The target is EmrR, a DNA-binding transcriptional regulator of the MarR/EmrR family, from Caudoviricetes.

Target sequence: MITITKPVFSDNAKKVLKHLQENQGKDETFKDIAKAVHLTDKATNCIITSSLVRKGYAVRELQPDGGTNFIRLTDEGMKVDPEITVTYTK

The site is mostly helical, running from the target's L39 to K55 and taking in K6, S10, N12 and A13. An 87-residue minibinder faces it with its third and fourth helices.

Starting binder: SSEDLKFFKSFVESSDLSPKNKAKGEKIIKKGGNFTDEEIDEAMHDLASIYEEVYDNPDLKSPEVLKKLSKLMNDLMAIAEEIDKSR

A model of the two together, with the target as the first chain:
């Protein structure tokens, strides 16, 4: 029996998630988040989509101007430990 | 996006990407646009990592490479959106 343990979040995804968890209530676009975590806008937006929004940890809150989205954690995103791992057995 | 994948394959094979990011690139190439839902998310993660290395390394940094990587990342995000619509 062999067990394999993997992080759920990549290093950069952890930075983004931790930032959002520590700054709940702030109005931040993906560009604001990118500056705060010292990543490019492109990579940050891709991480937000793939690691957070599509996984149910965040949503994009479209503002009344129709063009601005603030990134908000869901209840699950507020609770999840960024350091969680998943374990497989063979 | 067969032309985007052709560019990406050539780039991964010819560049001095780190071994970790080179392996990520090879995994994306192997799928050849035949991605499941989970594979799309993994590909986006992996491309984000590659994008950061290219951006941060003067020997790899090129406006043309960054533009083409960005287009591939946008294409994957659009595919993910279409998958989400069909559920």
């Amino acid at each position: 029996m062999i067990t394999i343990t993997k992080p759920v979040f990549s290093d950069n995804a952890k930075k983004v998630l931790k930032h959002l968890q520590e700054n709940q209530g702030k109005d931040e676009t993906f560009k604001d988040i990118a500056k705060a975590v010292h990543l490019t806008d492109k990579a940050t937006n891709c991480i937000i989509t793939s690691s957070l929004v599509r996984k149910g940890y965040a949503v994009r809150e479209l503002q009344p101007d129709g063009g601005t989205n603030f990134i908000r954690l869901t209840d699950e995103g507020m609770k999840v430990d960024p350091e969680i791992t998943v374990t497989y057995t063979k | 996006s067969s032309e985007d994948l052709k560019f990406f394959k050539s780039f991964v094979e010819s560049s001095d990407l780190s071994p970790k990011n080179k392996a990520k690139g090879e995994k994306i190439i192997k799928k050849g646009g035949n991605f499941t839902d989970e594979e799309i998310d993994e590909a986006m993660h992996d491309l984000a990592s590659i994008y950061e290395e290219v951006y941060d390394n003067p020997d790899l940094k090129s406006p043309e490479v960054l533009k083409k990587l960005s287009k591939l990342m946008n294409d994957l995000m659009a595919i993910a959106e279409e998958i989400d619509k069909s559920r």

Every structure and outcome here is a computed prediction, and none has been measured. Each variant alters the running best, initially the starting binder, and is compared with it.

## M73E

M73, in binder helix 4, rests against the target's K42 and C46. Does M73E gain or lose predicted affinity?

It loses a great deal, and no reliable pose emerges. Despite the nearby lysine, a carboxylate is probably a poor substitute for nonpolar packing.

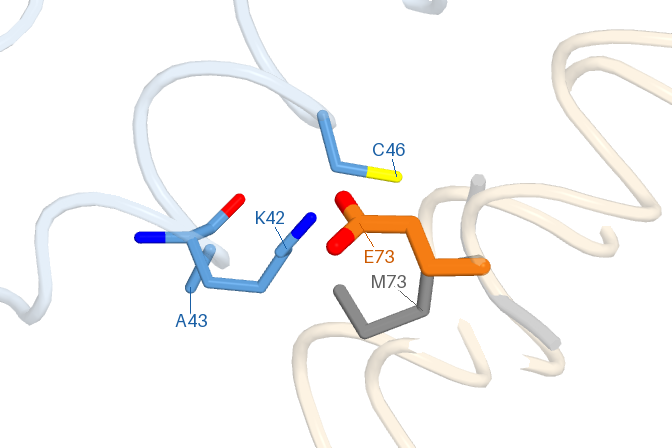
M73E on the earlier pose beside target K42, A43 and C46, with the old side chain gray, the new one orange and target residues blue. Dashes in these pictures mark polar contacts in a single prediction; a bond that most other predictions lack is treated as absent in the text.

## S70K

The binder's S70, also in helix 4, touches and hydrogen-bonds to the target's K42. How is predicted binding affected by S70K?

Very negatively, with the binder's placement now uncertain. A long, positive side chain may crowd and repel that lysine.

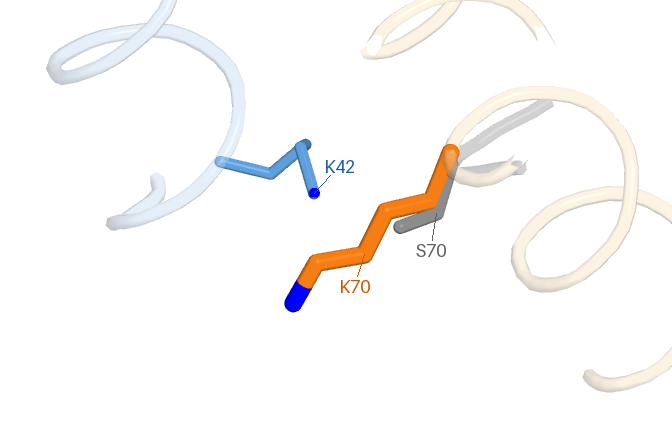
S70K on the earlier pose, beside target K42.

## A48Q

A48, in binder helix 3, nestles against the target's A43 and I47. Is A48Q likely to gain or lose affinity?

It is predicted to lose heavily, and has no dependable pose. Glutamine probably needs more room than this nonpolar patch offers.

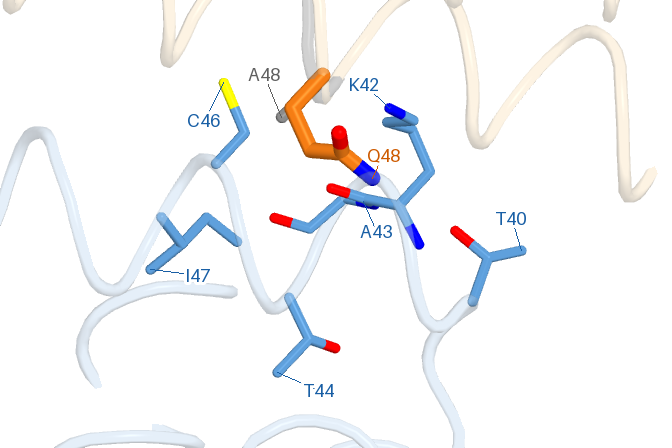
A48Q on the earlier pose, near target A43, C46 and I47.

## E52D

E52, in binder helix 3, lies against the target's L39, T40 and A43, hydrogen-bonding to T40's side chain and backbone. Should E52D be carried forward?

No; it is predicted to undermine binding. Aspartate still touches and hydrogen-bonds to T40, but loses the backbone bond and the other packing. It appears too short.

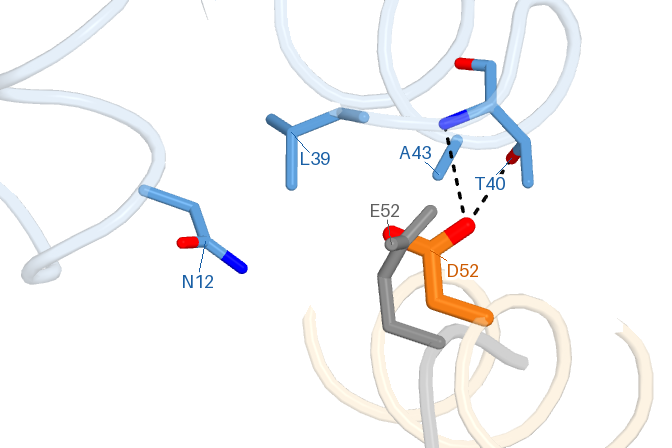
E52D near target L39, T40 and A43.

## H45Q

H45, in binder helix 3, packs against and hydrogen-bonds to the target's S50 and S51. Does H45Q gain or lose predicted affinity?

It gains greatly and becomes the running best. Glutamine keeps only a hydrogen bond to S51, so the contacts alone don't explain the gain. A flexible polar group may fit better than a ring.

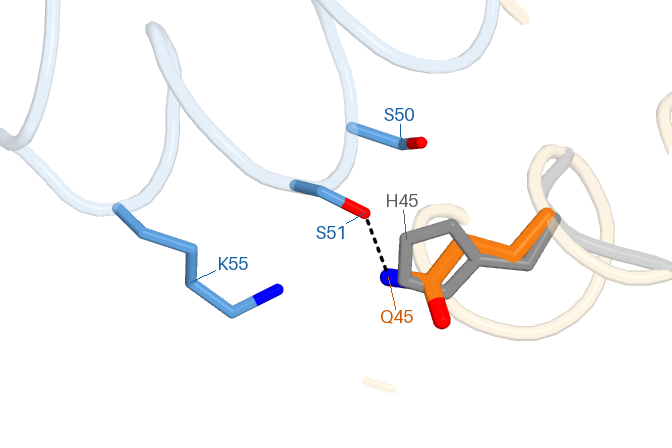
H45Q near target S50, S51 and K55.

## G32Y and M77E

The binder's G32 sits in a loop without lasting target contact, while M77, in helix 4, leans on the target's T49. How is predicted binding affected by G32Y and M77E together?

Positively, and both enter the running best. Y32 makes no lasting contact either, E77 only grazes T49, and the binder's A48 now also touches the target's C46. The helices may settle differently, but neither change can be credited alone.

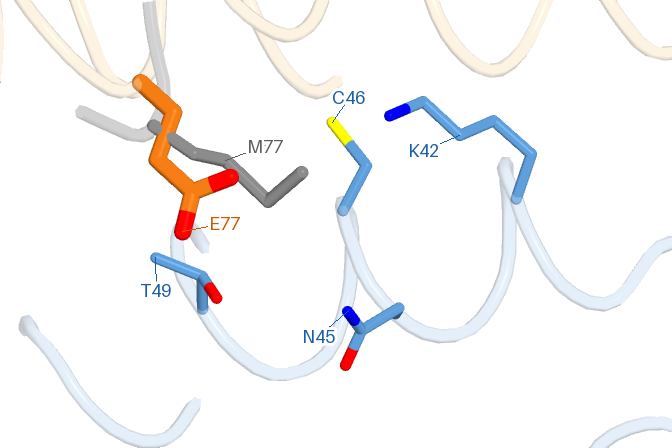
M77E near target K42, N45, C46 and T49.

## N74D

N74, in binder helix 4, hydrogen-bonds to the target's K42. Is N74D likely to gain or lose affinity?

Likely neither; predicted affinity holds, and N74 stays. Aspartate forms a salt bridge with K42, perhaps worth little more than the hydrogen bond once the cost of shedding water is paid.

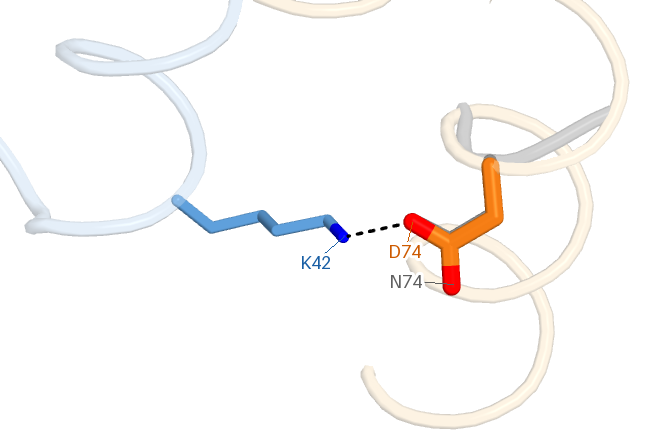
N74D beside target K42.

## M44L

M44, in binder helix 3, covers the target's C46, T49 and S50. Should M44L be carried forward?

It is optional, since predicted binding is about the same, and M44 stays. Leucine misses T49 but still meets C46 and S50, which seems to be enough.

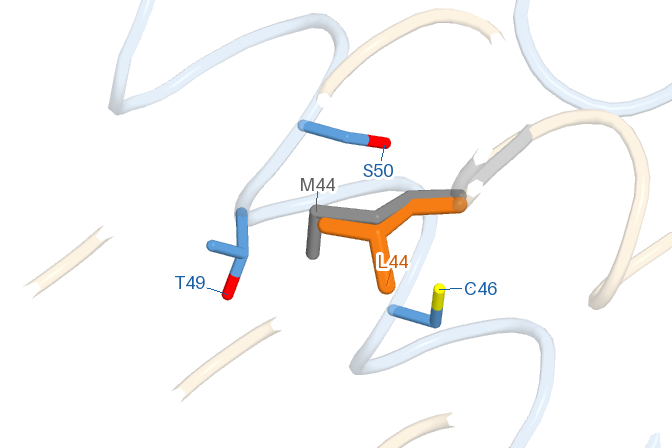
M44L near target C46, T49 and S50.

## D41F

D41, in binder helix 3, touches the target's S50 and forms salt bridges with its R54 and K55. Does D41F gain or lose predicted affinity?

It loses a great deal. Phenylalanine lies against the same residues, while the binder's E38 pairs with K55 and its Q45 touches and hydrogen-bonds to the target's S10. These additions apparently cannot replace the charge pairing at position 41.

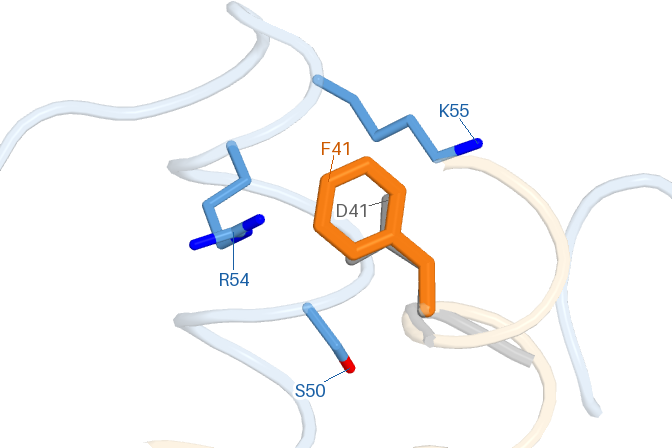
D41F near target S50, R54 and K55.

## Q45D

In the running best, Q45 hydrogen-bonds to the target's S51 and the backbone of its S10. How is predicted binding affected by Q45D?

Positively, making this variant the running best. Aspartate hydrogen-bonds to both serines. A compact carboxylate accepts such bonds well, and its charge may suit the nearby target K55.

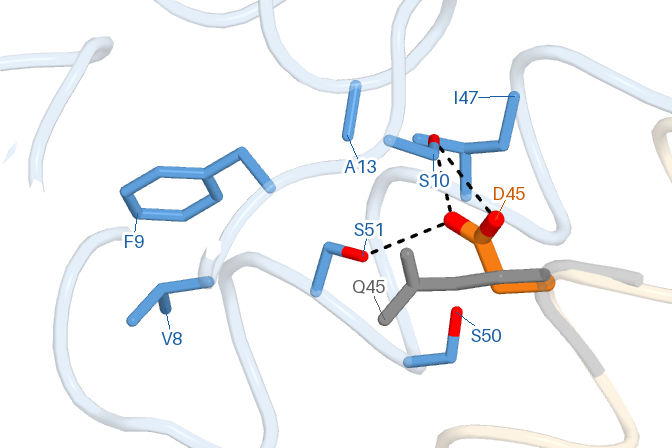
Q45D near target S10, S50 and S51.

## A48L

The binder's A48 now touches the target's A43, C46 and I47. Is A48L likely to gain or lose affinity?

A large loss is predicted, with no trustworthy pose. Leucine is nonpolar yet fails as glutamine did, which points to size as the problem.

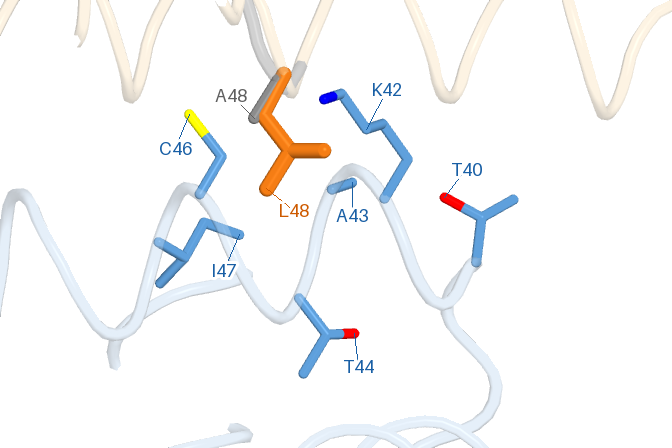
A48L on the earlier pose, near target A43, C46 and I47.

## A48N

The same alanine, set against the target's A43, C46 and I47, can instead become a short amide. Should A48N be carried forward?

No; it is predicted to undermine binding severely, leaving the pose unresolved. Even asparagine seems too large, and its polar end would face a nonpolar surface.

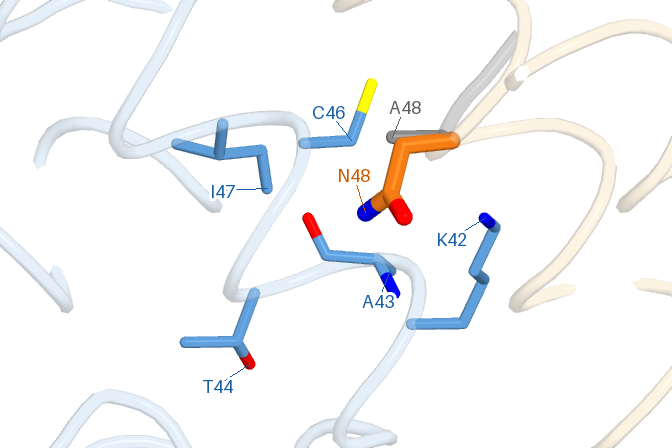
A48N on the earlier pose, near target A43, C46 and I47.

## E42M

E42, in binder helix 3, forms a salt bridge with the target's K6. Does E42M gain or lose predicted affinity?

Neither, so E42 stays. Methionine only brushes K6, and the binder's D41 gains packing against the target's K55. The bridge to K6 appears dispensable.

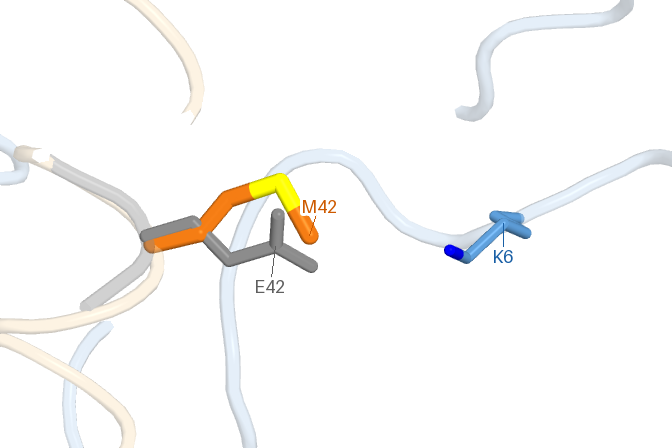
E42M beside target K6.

## E52Q

The binder's E52 still touches the target's L39, T40 and A43, and hydrogen-bonds to T40's side chain and backbone. How is predicted binding affected by E52Q?

It isn't, really, and E52 stays. Glutamine loses A43 but keeps the rest, while the binder's D41 again packs against the target's K55. Together with E52D, this suggests that reach matters more than charge.

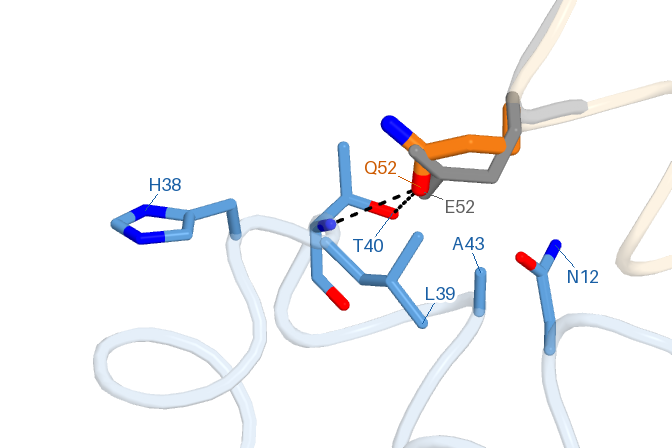
E52Q near target L39, T40 and A43.

## D45R

The binder's D45 hydrogen-bonds to the target's S10 and S51. Is D45R likely to gain or lose affinity?

It is predicted to lose affinity. Arginine gives up those bonds and brings positive charge near the target's K55, probably repelling it. The binder's D41 shifts its packing from the target's R54 to K55, and its A80 loses a backbone hydrogen bond with R54.

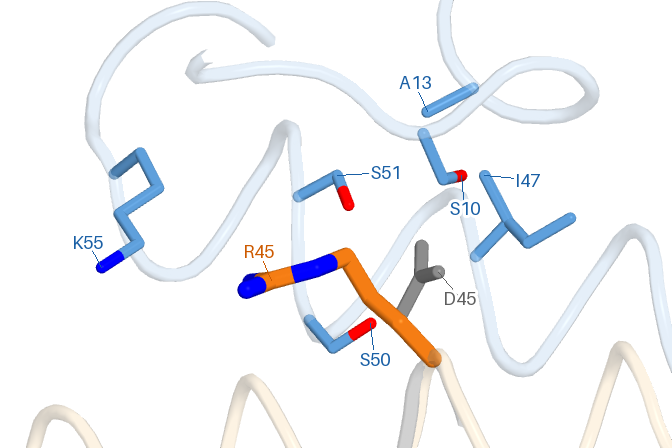
D45R near target S10, S51 and K55.

## A48E and Y51F

In binder helix 3, A48 meets the target's A43, C46 and I47, while Y51 lies against its T40 and K42. Should A48E and Y51F be carried forward together?

No; predicted binding falls sharply, and no convincing pose remains. The earlier changes at position 48 make glutamate the likelier cause, but the effect of removing tyrosine's hydroxyl cannot be separated.

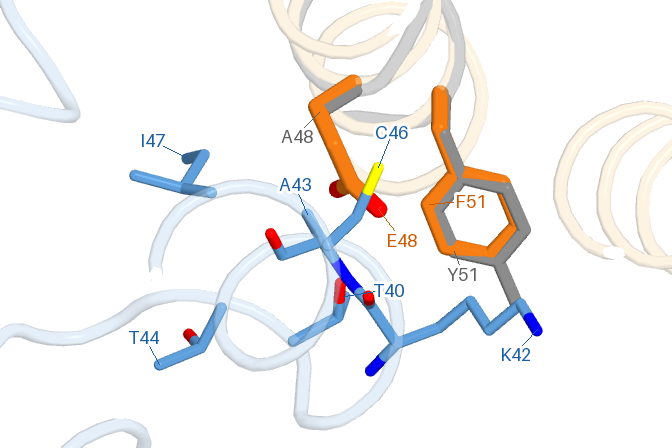
A48E and Y51F on the earlier pose, near target T40, K42, A43, C46 and I47.

## Y51Q

The binder's Y51 lays its ring against the target's T40 and K42. Does Y51Q gain or lose predicted affinity?

It loses heavily, and the binder has no well-defined placement. Glutamine probably cannot replace the ring's broad packing surface.

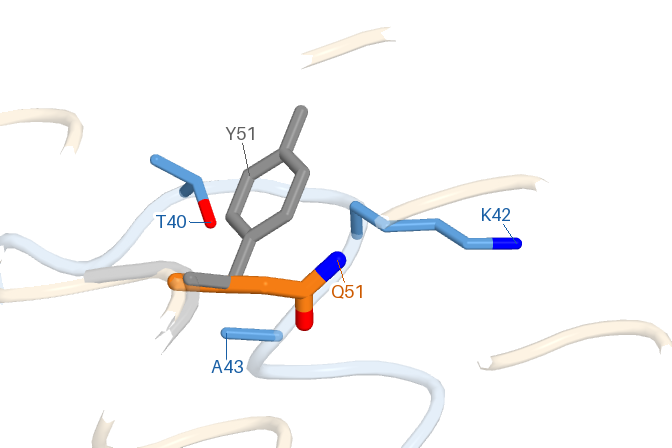
Y51Q on the earlier pose, near target T40, K42 and A43.

## M73Q

The binder's M73 still rests on the target's K42 and C46. How is predicted binding affected by M73Q?

Negatively, so M73 stays. Glutamine keeps K42, but both it and the binder's A48 lose touch with C46. Together with M73E, this suggests that the spot prefers a nonpolar side chain and tolerates a neutral amide better than a negative charge.

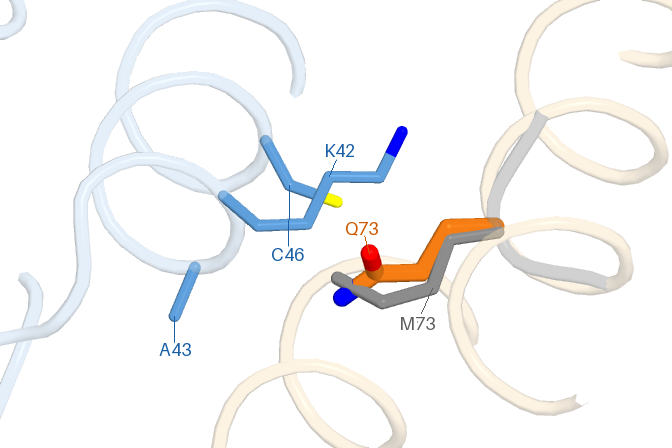
M73Q near target K42, A43 and C46.

## What this target wants

The best design overall carries G32Y, H45D and M77E. It is predicted to bind far better than the start, with a confidently modelled interface.

Final binder: SSEDLKFFKSFVESSDLSPKNKAKGEKIIKKYGNFTDEEIDEAMDDLASIYEEVYDNPDLKSPEVLKKLSKLMNDLEAIAEEIDKSR

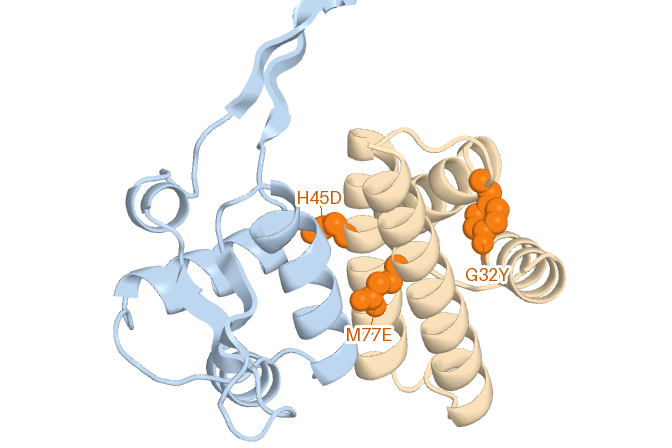
The final complex, with the target pale blue, the binder pale orange and side chains that differ from the start as orange spheres.

The predictions favor close packing around the target's K42, A43, C46 and I47. On the binder, that means a small alanine at 48, tyrosine at 51, methionine at 73, and methionine or leucine at 44.

Around this core, they favor aspartate at binder position 41 for the target's R54 and K55, aspartate at 45 for its S10 and S51, and glutamate or glutamine at 52, long enough to reach its T40 backbone. The binder's D37 and D84 also pair with R54, though neither was varied. Binder positions 42 and 74 look more forgiving, and G32Y and M77E are supported only as a pair.

The predictions argue against enlarging binder position 48, shortening 52, putting polar groups at 73, or replacing the ring at 51 or the acid at 41. They also disfavor positive side chains at 45 and 70, close to the target's lysines.